Changes to a nanobody designed against phenylalanine-4-hydroxylase

Target, phenylalanine-4-hydroxylase: MPKDTSYTSLHPDENGLFPYSADDDAVWGELFNRQMAFLPGKVAPEYLDGVGKLGLTADKTPQVKDIDARLGALTGAGAHGVPAIIPPSQFYDLLSQRKFPVATFLRRREHMDYIEEPDLFHEVFGHCPMLAHPDYADFIEGFGKRAIALGKGYSWHMFRLFWFTVEFGMIRTKDGLRAYGAGIVSSPSEAAHAMSDAPLMQEFDLLTVFRTPYRIDIVQPTYFVIDSFEQLARVLDADFAALIDKAKEMGDLPALFAAAKAV

Starting nanobody, numbered sequentially rather than by an antibody scheme: QVQLQESGGGLVQPGGSLRLSCAASGSIAAMEALGWYRQPPGKQREWVATIMYRNLADYADSVKGRFAISRDNAKNTVYLQMNDLKPEDTAVYYCNARGSGVDSWGQGTQVTVSS

Predicted structure:
């Protein structure tokens, strides 16, 4: 049967709780178990530590309120449920407060292998565990503050930084390259791809990040590798306006993916 | 260059609704940002709405609450739902796609709000 491709944001009750069904709990548990069986040896140890610290399990769909409280106690971070569509200003404002905006719907069973839009699993399983790390939480806060200060004229390039760190970042560890980006850790195909020889692994460089085009509908042909989460936090020391202006003047680097088909 | 083609414009009475479509010749999922602009008679082109990854969508103040941008990646189409239309919304509406070294514009579709 044709599937309904739309999702509706859930709204919390007067106690701040979202109405997840037993079927949502089953979907969550299947997604959780699948990824946790795969991720050891592929993701940063700090990510797995965060999963444990947030009390994420296969047994029940997590409530944003509980994740928010746990992150608050750990690093002063948080999670905030949002509608499916929000303005970039609200997105950056929440990040500037160390709060991650969380889509509140969970994917339906027909989307177990792929969903185009971030859902609760992507947001909570993918993004929230890293916020238990203080340097990472500092990066999120500073990123949001810088994006606000720069304004709409810089939002596009600021989102490339988000894409190649928060969403698709890799880190060098003593045991090899590991993923910490939410788009990698929450996706079986992306996680397998990121650990293969197929993608180009680039040393993190902010100007190069600002110049690198991306697509949302493919496994990523390239990832940027940081040496530590302390290094990631120090990215905030850069003059973002000057670097983005320079990136605009130099133009984009050649895409490492096939161009969108032109006529 | 990605080719963009708008449709759905026309004549509508004040308070009416229209849905603009923008069909792309290539994958819109490859684009970092998709948007709508408009050019009112005798005025400069002005921004109307933008949608990015995570459905981050933003609107000009003059249309906020009345217009909704959306996309369907499977159909390679961007939409602008326009409700509660006013004579001030009369303009040629342009679709824009940005990303992958591309900044592409459609040819425009006329929207006229008049009794």
């Amino acid at each position: 049967m044709p599937k309904d491709t739309s999702y509706t944001s859930l709204h919390p009750d007067e106690n701040g709780l979202f109405p997840y069904s037993a079927d949502d709990d089953a979907v969550w548990g299947e997604l959780f178990n699948r990824q946790m069986a795969f991720l050891p040896g592929k993701v940063a140890p700090e990510y797995l530590d965060g999963v444990g610290k947030l009390g994420l399990t296969a047994d029940k769909t997590p409530q944003v309120k509980d994740i928010d409280a746990r992150l608050g106690a750990l690093t002063g971070a948080g999670a905030h449920g949002v509608p499916a569509i929000i303005p970039p200003s609200q997105f950056y404002d929440l990040l500037s407060q160390r709060k991650f905006p969380v889509a509140t719907f969970l994917r339906r069973r027909e989307h177990m292998d792929y969903i185009e839009e971030p859902d609760l699993f992507h947001e909570v399983f993918g993004h929230c565990p890293m916020l238990a790390h203080p340097d990472y939480a500092d990066f999120i806060e500073g990123f949001g503050k810088r994006a606000i200060a720069l304004g709409k004229g810089y939002s596009w390039h600021m989102f490339r930084l988000f894409w190649f760190t928060v969403e698709f970042g890799m880190i060098r560890t003593k045991d090899g390259l590991r993923a910490y980006g939410a788009g990698i850790v929450s996706s079986p195909s992306e996680a397998a791809h990121a650990m293969s020889d197929a993608p180009l692994m680039q040393e993190f460089d902010l100007l190069t990040v600002f110049r690198t085009p991306y697509r949302i509908d493919i496994v990523q042909p390239t990832y940027f590798v940081i040496d530590s989460f302390e290094q990631l936090a120090r990215v905030l020391d850069a003059d973002f306006a000057a670097l983005i202006d320079k990136a605009k003047e130099m133009g984009d680097l050649p895409a490492l993916f096939a161009a969108a088909k032109a006529v | 260059q990605v080719q963009l083609q708008e449709s759905g414009g026309g004549l509508v009475q004040p308070g009416g609704s229209l849905r603009l479509s923008c069909a792309a010749s290539g994958s819109i999922a490859a684009m970092e940002a998709l948007g709508w602009y408009r050019q009112p008679p005798g005025k400069q082109r002005e921004w109307v709405a933008t949608i990015m990854y995570r459905n981050l969508a933003d609107y000009a103040d003059s249309v906020k609450g009345r217009f909704a941008i959306s996309r369907d990646n499977a159909k390679n189409t961007v939409y602008l739902q326009m409700n509660d239309l006013k004579p001030e919304d009369t303009a040629v509406y342009y679709c824009n796609a940005r990303g992958s070294g591309v900044d592409s514009w459609g040819q425009g579709t006329q929207v006229t709000v008049s009794s």

All structures and effects reported here come from computational prediction, and none is measured.

(1) Y53M is computed to be about neutral relative to the template, meaning the best design so far, here the starting nanobody. In CDR2, the binder's Y53 rests against target residues F159, W163, E167 and I216. Methionine keeps F159 and W163, adds F162 and gives up the other two. Its flexible, nonpolar chain plausibly fits among these aromatic rings well enough to stand in for tyrosine. With nothing gained, the template keeps Y53.

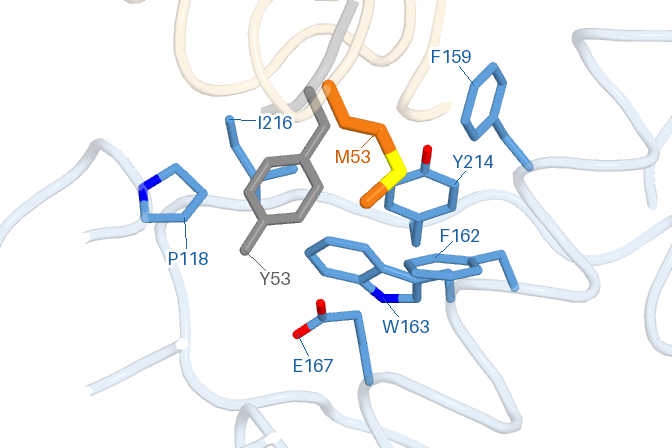
Y53M beside target F159, F162, W163, E167 and I216, with the old side chain in gray, the new one in orange and target residues in blue. These views use one predicted model apiece and draw its polar contacts as dashes; the text follows the consensus of the predictions, so the two can differ.

(2) G26M + R54T is expected to be a far weaker binder, and the model finds no reliable placement for it. In the template, G26 of CDR1 only grazes target K261. R54 of CDR2 is much more involved: it lies against target F91, F100, P118 and F159, hydrogen-bonds to the backbone of P101 and forms a salt bridge with E123. Threonine has neither the reach nor the charge to do this. Losing the arginine is the likelier cause, although the pairing leaves that unproven. Both changes are dropped.

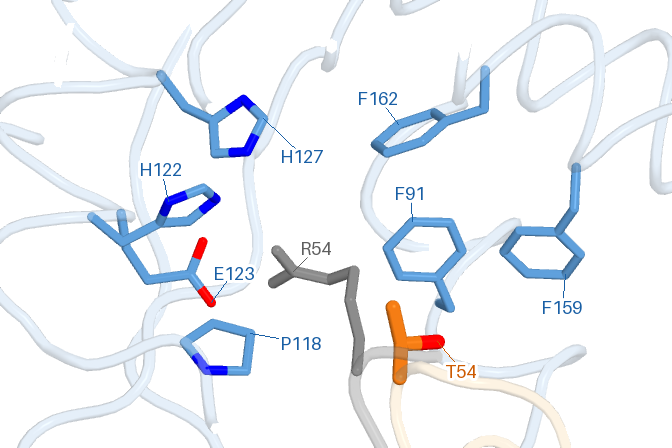
R54T with target F91, P118, H122, E123 and F159.

(3) L56M + D58Y is computed to be strongly unfavorable, again with no dependable bound structure. Both positions lie in the binder's CDR2. L56 sits in a hydrophobic patch formed by target I86, P88, F91 and F159, while D58 contacts P88 and pairs with the positive charge of K152. Methionine preserves the nonpolar character but alters the shape, and tyrosine replaces a small acid with a bulky ring. Either could disturb the fit, and neither is kept.

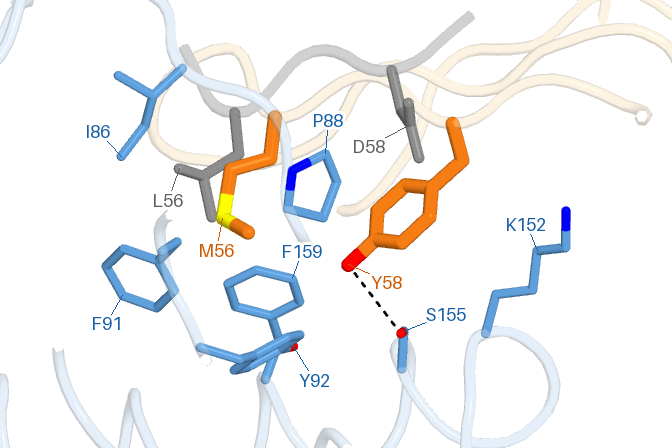
L56M + D58Y with target I86, P88, F91, K152 and F159.

(4) A33L is expected to be a stronger binder. The CDR1 alanine has no consistent contact with the target, whereas leucine just reaches target W156, a ring already engaged by the binder's E32 and R98. Elsewhere, the binder's Y53 loses its contact with target E167. The longer side chain may help cover the tryptophan or support the loop, but so light a contact does not fully explain the gain. This candidate becomes the template.

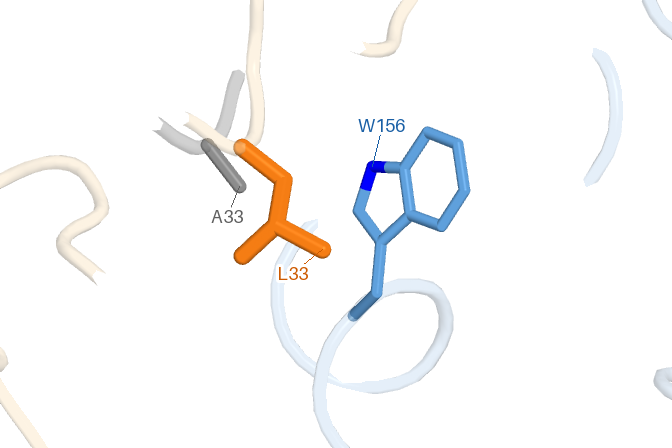
A33L next to target W156.

(5) For Y53I + L56I, the computed effect is unfavorable. At binder position 53, isoleucine retains target F159 and W163 but exchanges I216 for Y214. At position 56, it retains P88, F91 and F159 but loses I86. The binder's R54 also parts from target F159, and framework residue N73 no longer rests against target E116. Both new side chains are hydrophobic, so shape is the more plausible problem: isoleucine branches right beside the backbone and is less adaptable there. The template is unchanged.

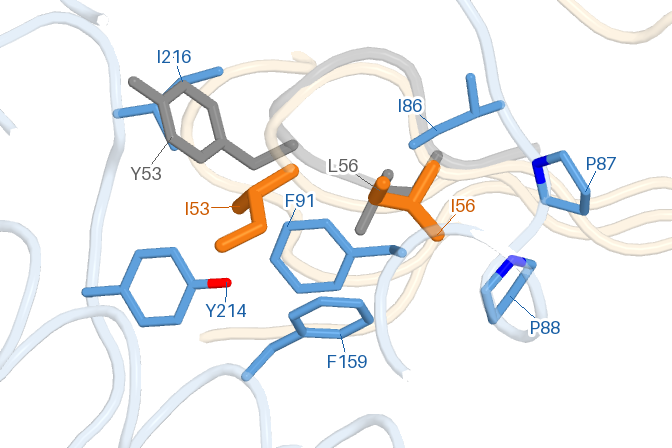
Y53I + L56I with target I86, P88, F91, F159, Y214 and I216.

(6) Y53H makes no appreciable computed difference. The smaller, more polar ring touches only target I216, leaving F159 and W163, and the binder's R54 loses its hydrogen bond to the backbone of target P101. The contacts do not explain why these losses cost so little. Together with Y53M, the result suggests that the tyrosine's particular contacts are not all required. Y53 stays in the template.

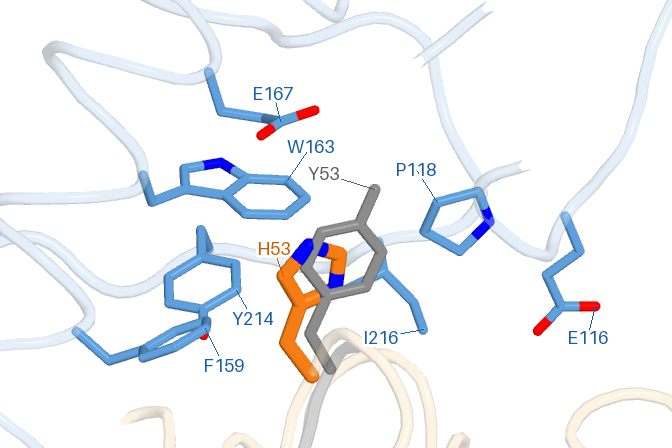
Y53H with target F159, W163, E167 and I216.

(7) A29L + S100A is computed to be favorable. In CDR1, the binder's A29 lies against target I216 and D217 and makes a backbone-to-backbone hydrogen bond with I216. Leucine preserves all of this and extends to E116. In CDR3, S100 only skims target R160, P213, D252, A255 and F257, while alanine settles against P213 and F257, nonpolar partners that suit a methyl group. The binder's Y53 also gains contact with target P118 and E167. Better nonpolar packing in either loop could account for the gain, and both changes enter the template.

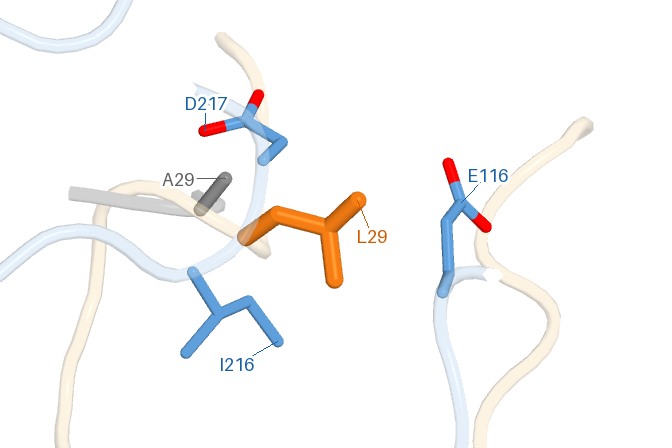
A29L with target E116, I216 and D217.

(8) S27R + D58K is expected to bind far more weakly, and its position on the target cannot be modeled with confidence. In the template, S27 of CDR1 hydrogen-bonds to target D217, and D58 forms its salt bridge with target K152. Lysine at 58 would put two positive charges close together. Arginine at 27 could in principle pair with D217, but it may be too long for a site that serine already reaches. The two effects cannot be separated, and the candidate is set aside.

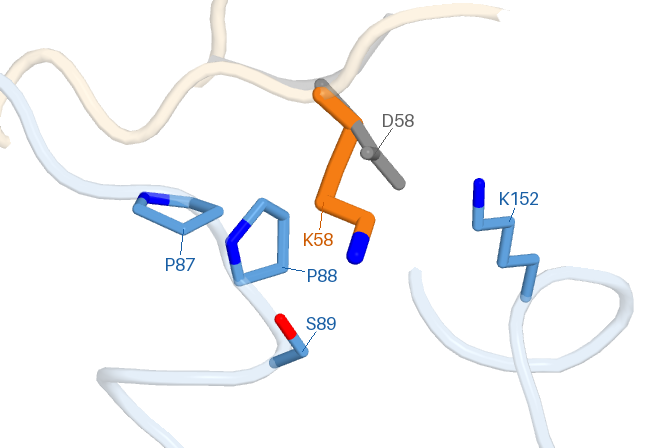
D58K, overlaid on the template's pose, with target P88 and K152.

(9) The computed effect of E32N + L56I is strongly unfavorable. The binder's E32, in CDR1, lies against target W156 and Y214, hydrogen-bonds to W156 and the Y214 backbone, and forms a salt bridge with R160. The shorter, uncharged asparagine holds no lasting contact. Isoleucine at 56 keeps all of leucine's partners and adds target P87. The binder also loses the backbone bond from L29 to target I216 and the contact from Y53 to target P118. These contacts point to the missing glutamate as the main cost, though L56I may contribute. Neither change is retained.

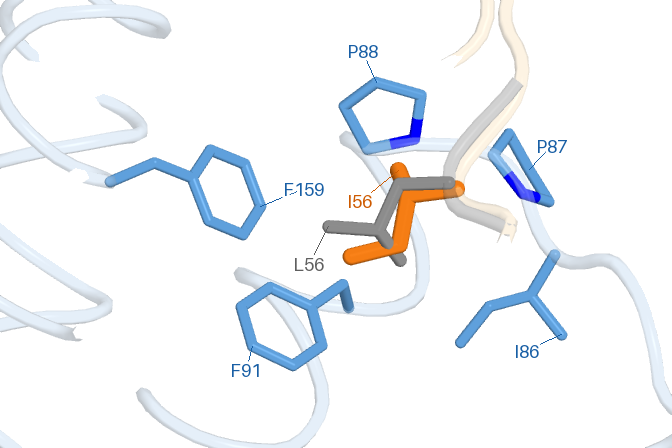
L56I with target I86, P87, P88, F91 and F159.

(10) Y53I on its own is expected to be a weaker binder. In this template, Y53 touches target P118, F159, W163, E167 and I216 and hydrogen-bonds to E167. Isoleucine keeps only F159, W163 and I216, and the binder's R54 loses contact with target F100. Lost contacts are an incomplete explanation, since histidine kept even fewer without penalty on an earlier template. Branching next to the backbone, which tyrosine, methionine and histidine all lack, may instead disturb CDR2. This change could also account for the decline in candidate 5, and it is not adopted.

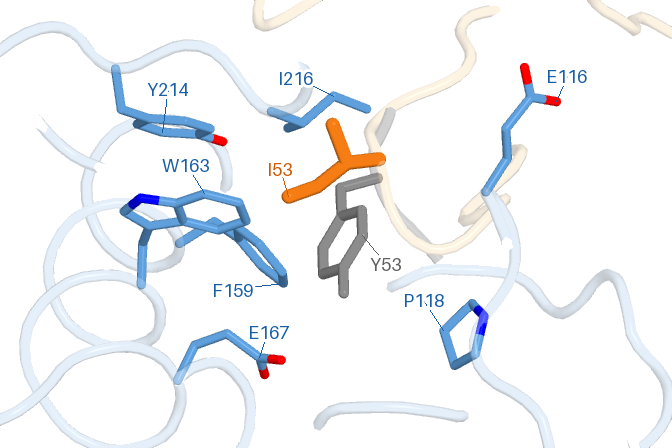
Y53I with target P118, F159, W163, E167 and I216.

(11) L33D is computed to leave binding essentially unchanged. Aspartate lies against target W156, as leucine now does. The binder's E32 loses its hydrogen bond to W156, while its S25 gains contact with target A262. Because an acid serves about as well as leucine, the earlier advantage over alanine probably reflects side-chain size more than hydrophobicity. The template keeps L33.

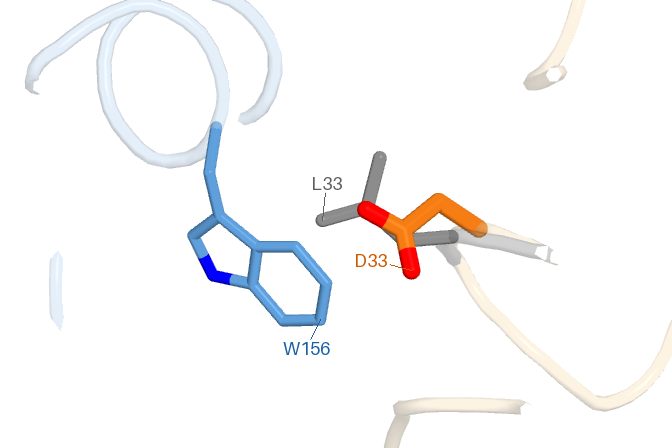
L33D next to target W156.

(12) A57W + R98L gives an unfavorable computed result. The binder's A57, in CDR2, forms a backbone-to-backbone hydrogen bond with target I86. Tryptophan preserves it and adds contact with target D4 and I85. In CDR3, leucine touches target W156 as arginine did, but without a positive charge to attract the ring. Meanwhile, the binder's Y53 loses target P118 and E167, and R54 loses target F100. The bulky tryptophan may shift CDR2, or the charge at 98 may matter. Both changes are discarded.

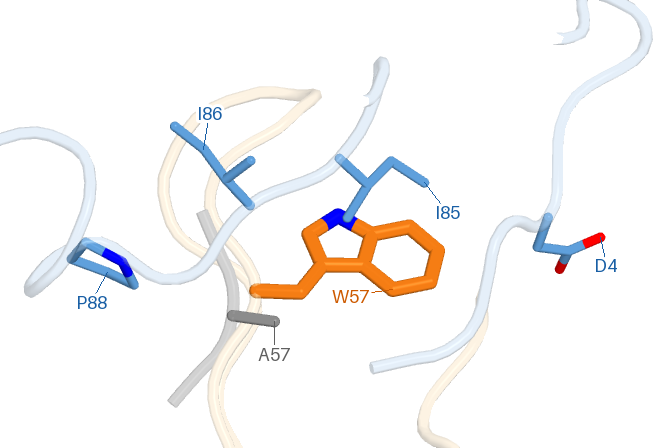
A57W with target D4, I85, I86 and P88.

(13) L56A is expected to be a much weaker binder, with no trustworthy complex predicted. The binder's leucine fills the patch made by target I86, P88, F91 and F159, and a methyl group would leave most of that space empty. As a single change, it shows directly that the predicted interface depends heavily on this side chain. L56 remains.

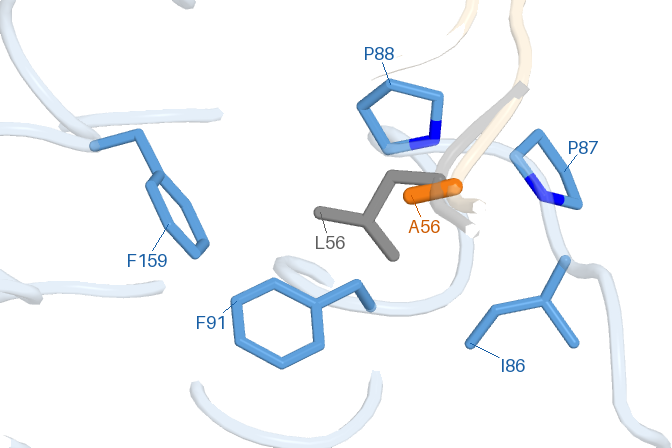
L56A, overlaid on the template's pose, with target I86, P88, F91 and F159.

(14) With D58A, the computed effect is negligible. Alanine keeps the binder's contact with target P88 and gives up the salt bridge with K152, which therefore appears dispensable. Charge pairs at the edge of an interface often add little because water competes for them. Simple loss of the acid is thus unlikely to explain candidates 3 and 8, leaving the added bulk, the reversed charge or the accompanying changes as suspects. D58 is retained.

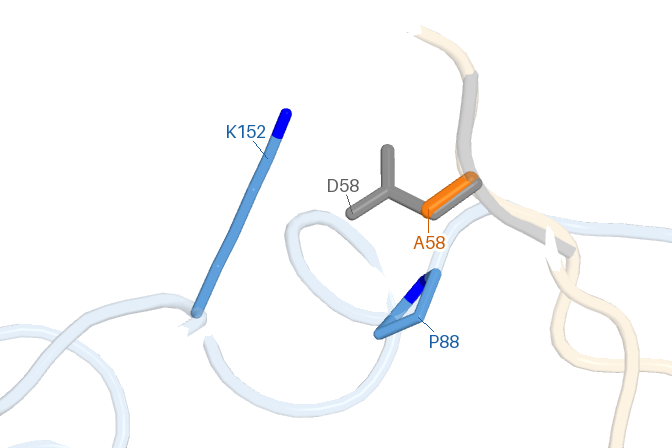
D58A with target P88 and K152.

(15) G26I + A30I is computed to be unfavorable. In CDR1, G26 brushes target A260, K261 and A262, and isoleucine makes similarly faint contact with the two alanines. At binder position 30, isoleucine keeps alanine's contact with target R215 and adds A259. However, the binder's S27 loses its hydrogen bond to target D217, and Y53 loses contact with target E167. Two branched residues, one replacing a flexible glycine, may distort the loop while offering little useful packing. The template stays as it is.

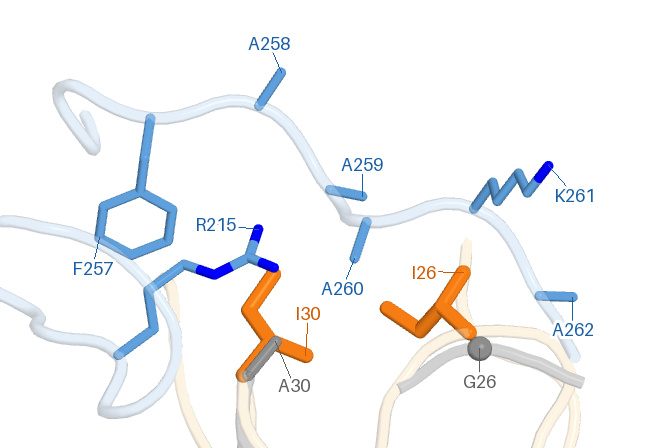
G26I + A30I with target R215, A259, A260, K261 and A262.

(16) L56E is computed to be highly unfavorable, and the model cannot settle on a bound arrangement. Glutamate is close to leucine in size, but it would place a charge among target I86, P88, F91 and F159, none of which can compensate it. Taken with L56A, this suggests that binder position 56 needs both bulk and nonpolar character. The leucine is kept.

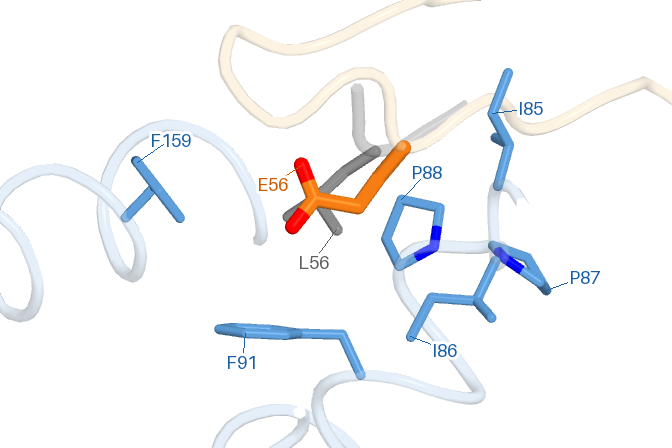
L56E with target I86, P88, F91 and F159.

(17) M31F + R98K is expected to bind more strongly. In CDR1, the binder's M31 only grazes target A260, and phenylalanine instead lightly touches I216. In CDR3, lysine lies against target W156 as arginine did, preserving a positive charge beside the ring. The contacts change too little to explain the gain. Phenylalanine may brace CDR1, or lysine may fit the tryptophan better, but neither is examined alone. Both changes are carried forward.

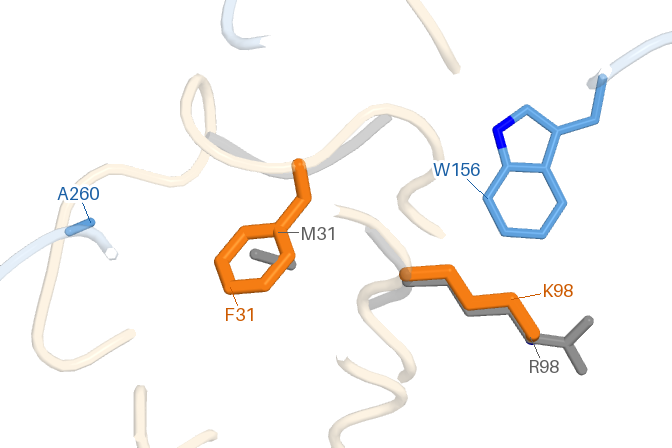
M31F + R98K with target W156 and A260.

Candidate 17 is the best design overall, differing from the start by A29L + M31F + A33L + R98K + S100A. Its interface is modeled with confidence, and it is expected to be a far stronger binder than the starting nanobody.

Final sequence: QVQLQESGGGLVQPGGSLRLSCAASGSILAFELLGWYRQPPGKQREWVATIMYRNLADYADSVKGRFAISRDNAKNTVYLQMNDLKPEDTAVYYCNAKGAGVDSWGQGTQVTVSS

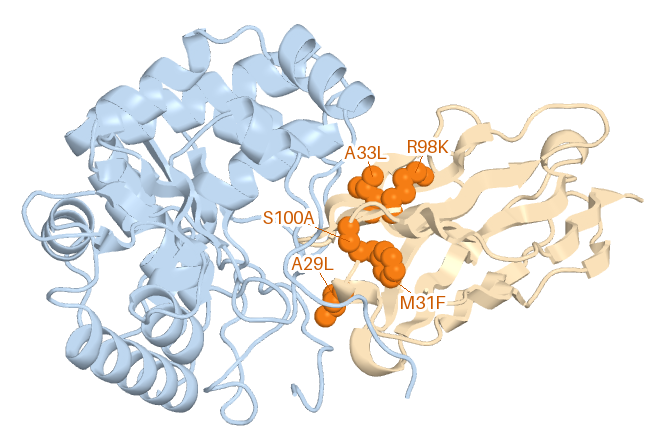
The final complex, with the target in pale blue, the binder in pale orange and side chains that differ from the start as orange spheres.

The predictions favor a binder that anchors CDR2 on the target's hydrophobic patch of I86, P88, F91 and F159. Leucine at binder position 56 is the clearest requirement, and a small or charged replacement should be avoided. They also favor long, charged side chains at two binder positions: R54, which reaches target E123 and, in the final design, E167, and E32, which joins target W156, R160 and Y214. The evidence for those two comes from paired changes. Binder position 53, beside target F159 and W163, accepts tyrosine, methionine or histidine, but isoleucine is disfavored.

Around this core, the predicted gains come with modest adjustments to CDR1 and CDR3. Binder position 33 prefers a side chain large enough to reach target W156. Leucine at 29, against target I216, is favored together with alanine at 100, against target F257, and phenylalanine at 31 is favored together with lysine at 98. The salt bridge from binder position 58 to target K152 appears optional. Larger residues at binder positions 26, 27, 30, 57 and 58 occur only in pairs computed to be unfavorable, so added bulk there warrants caution even when it creates new contacts.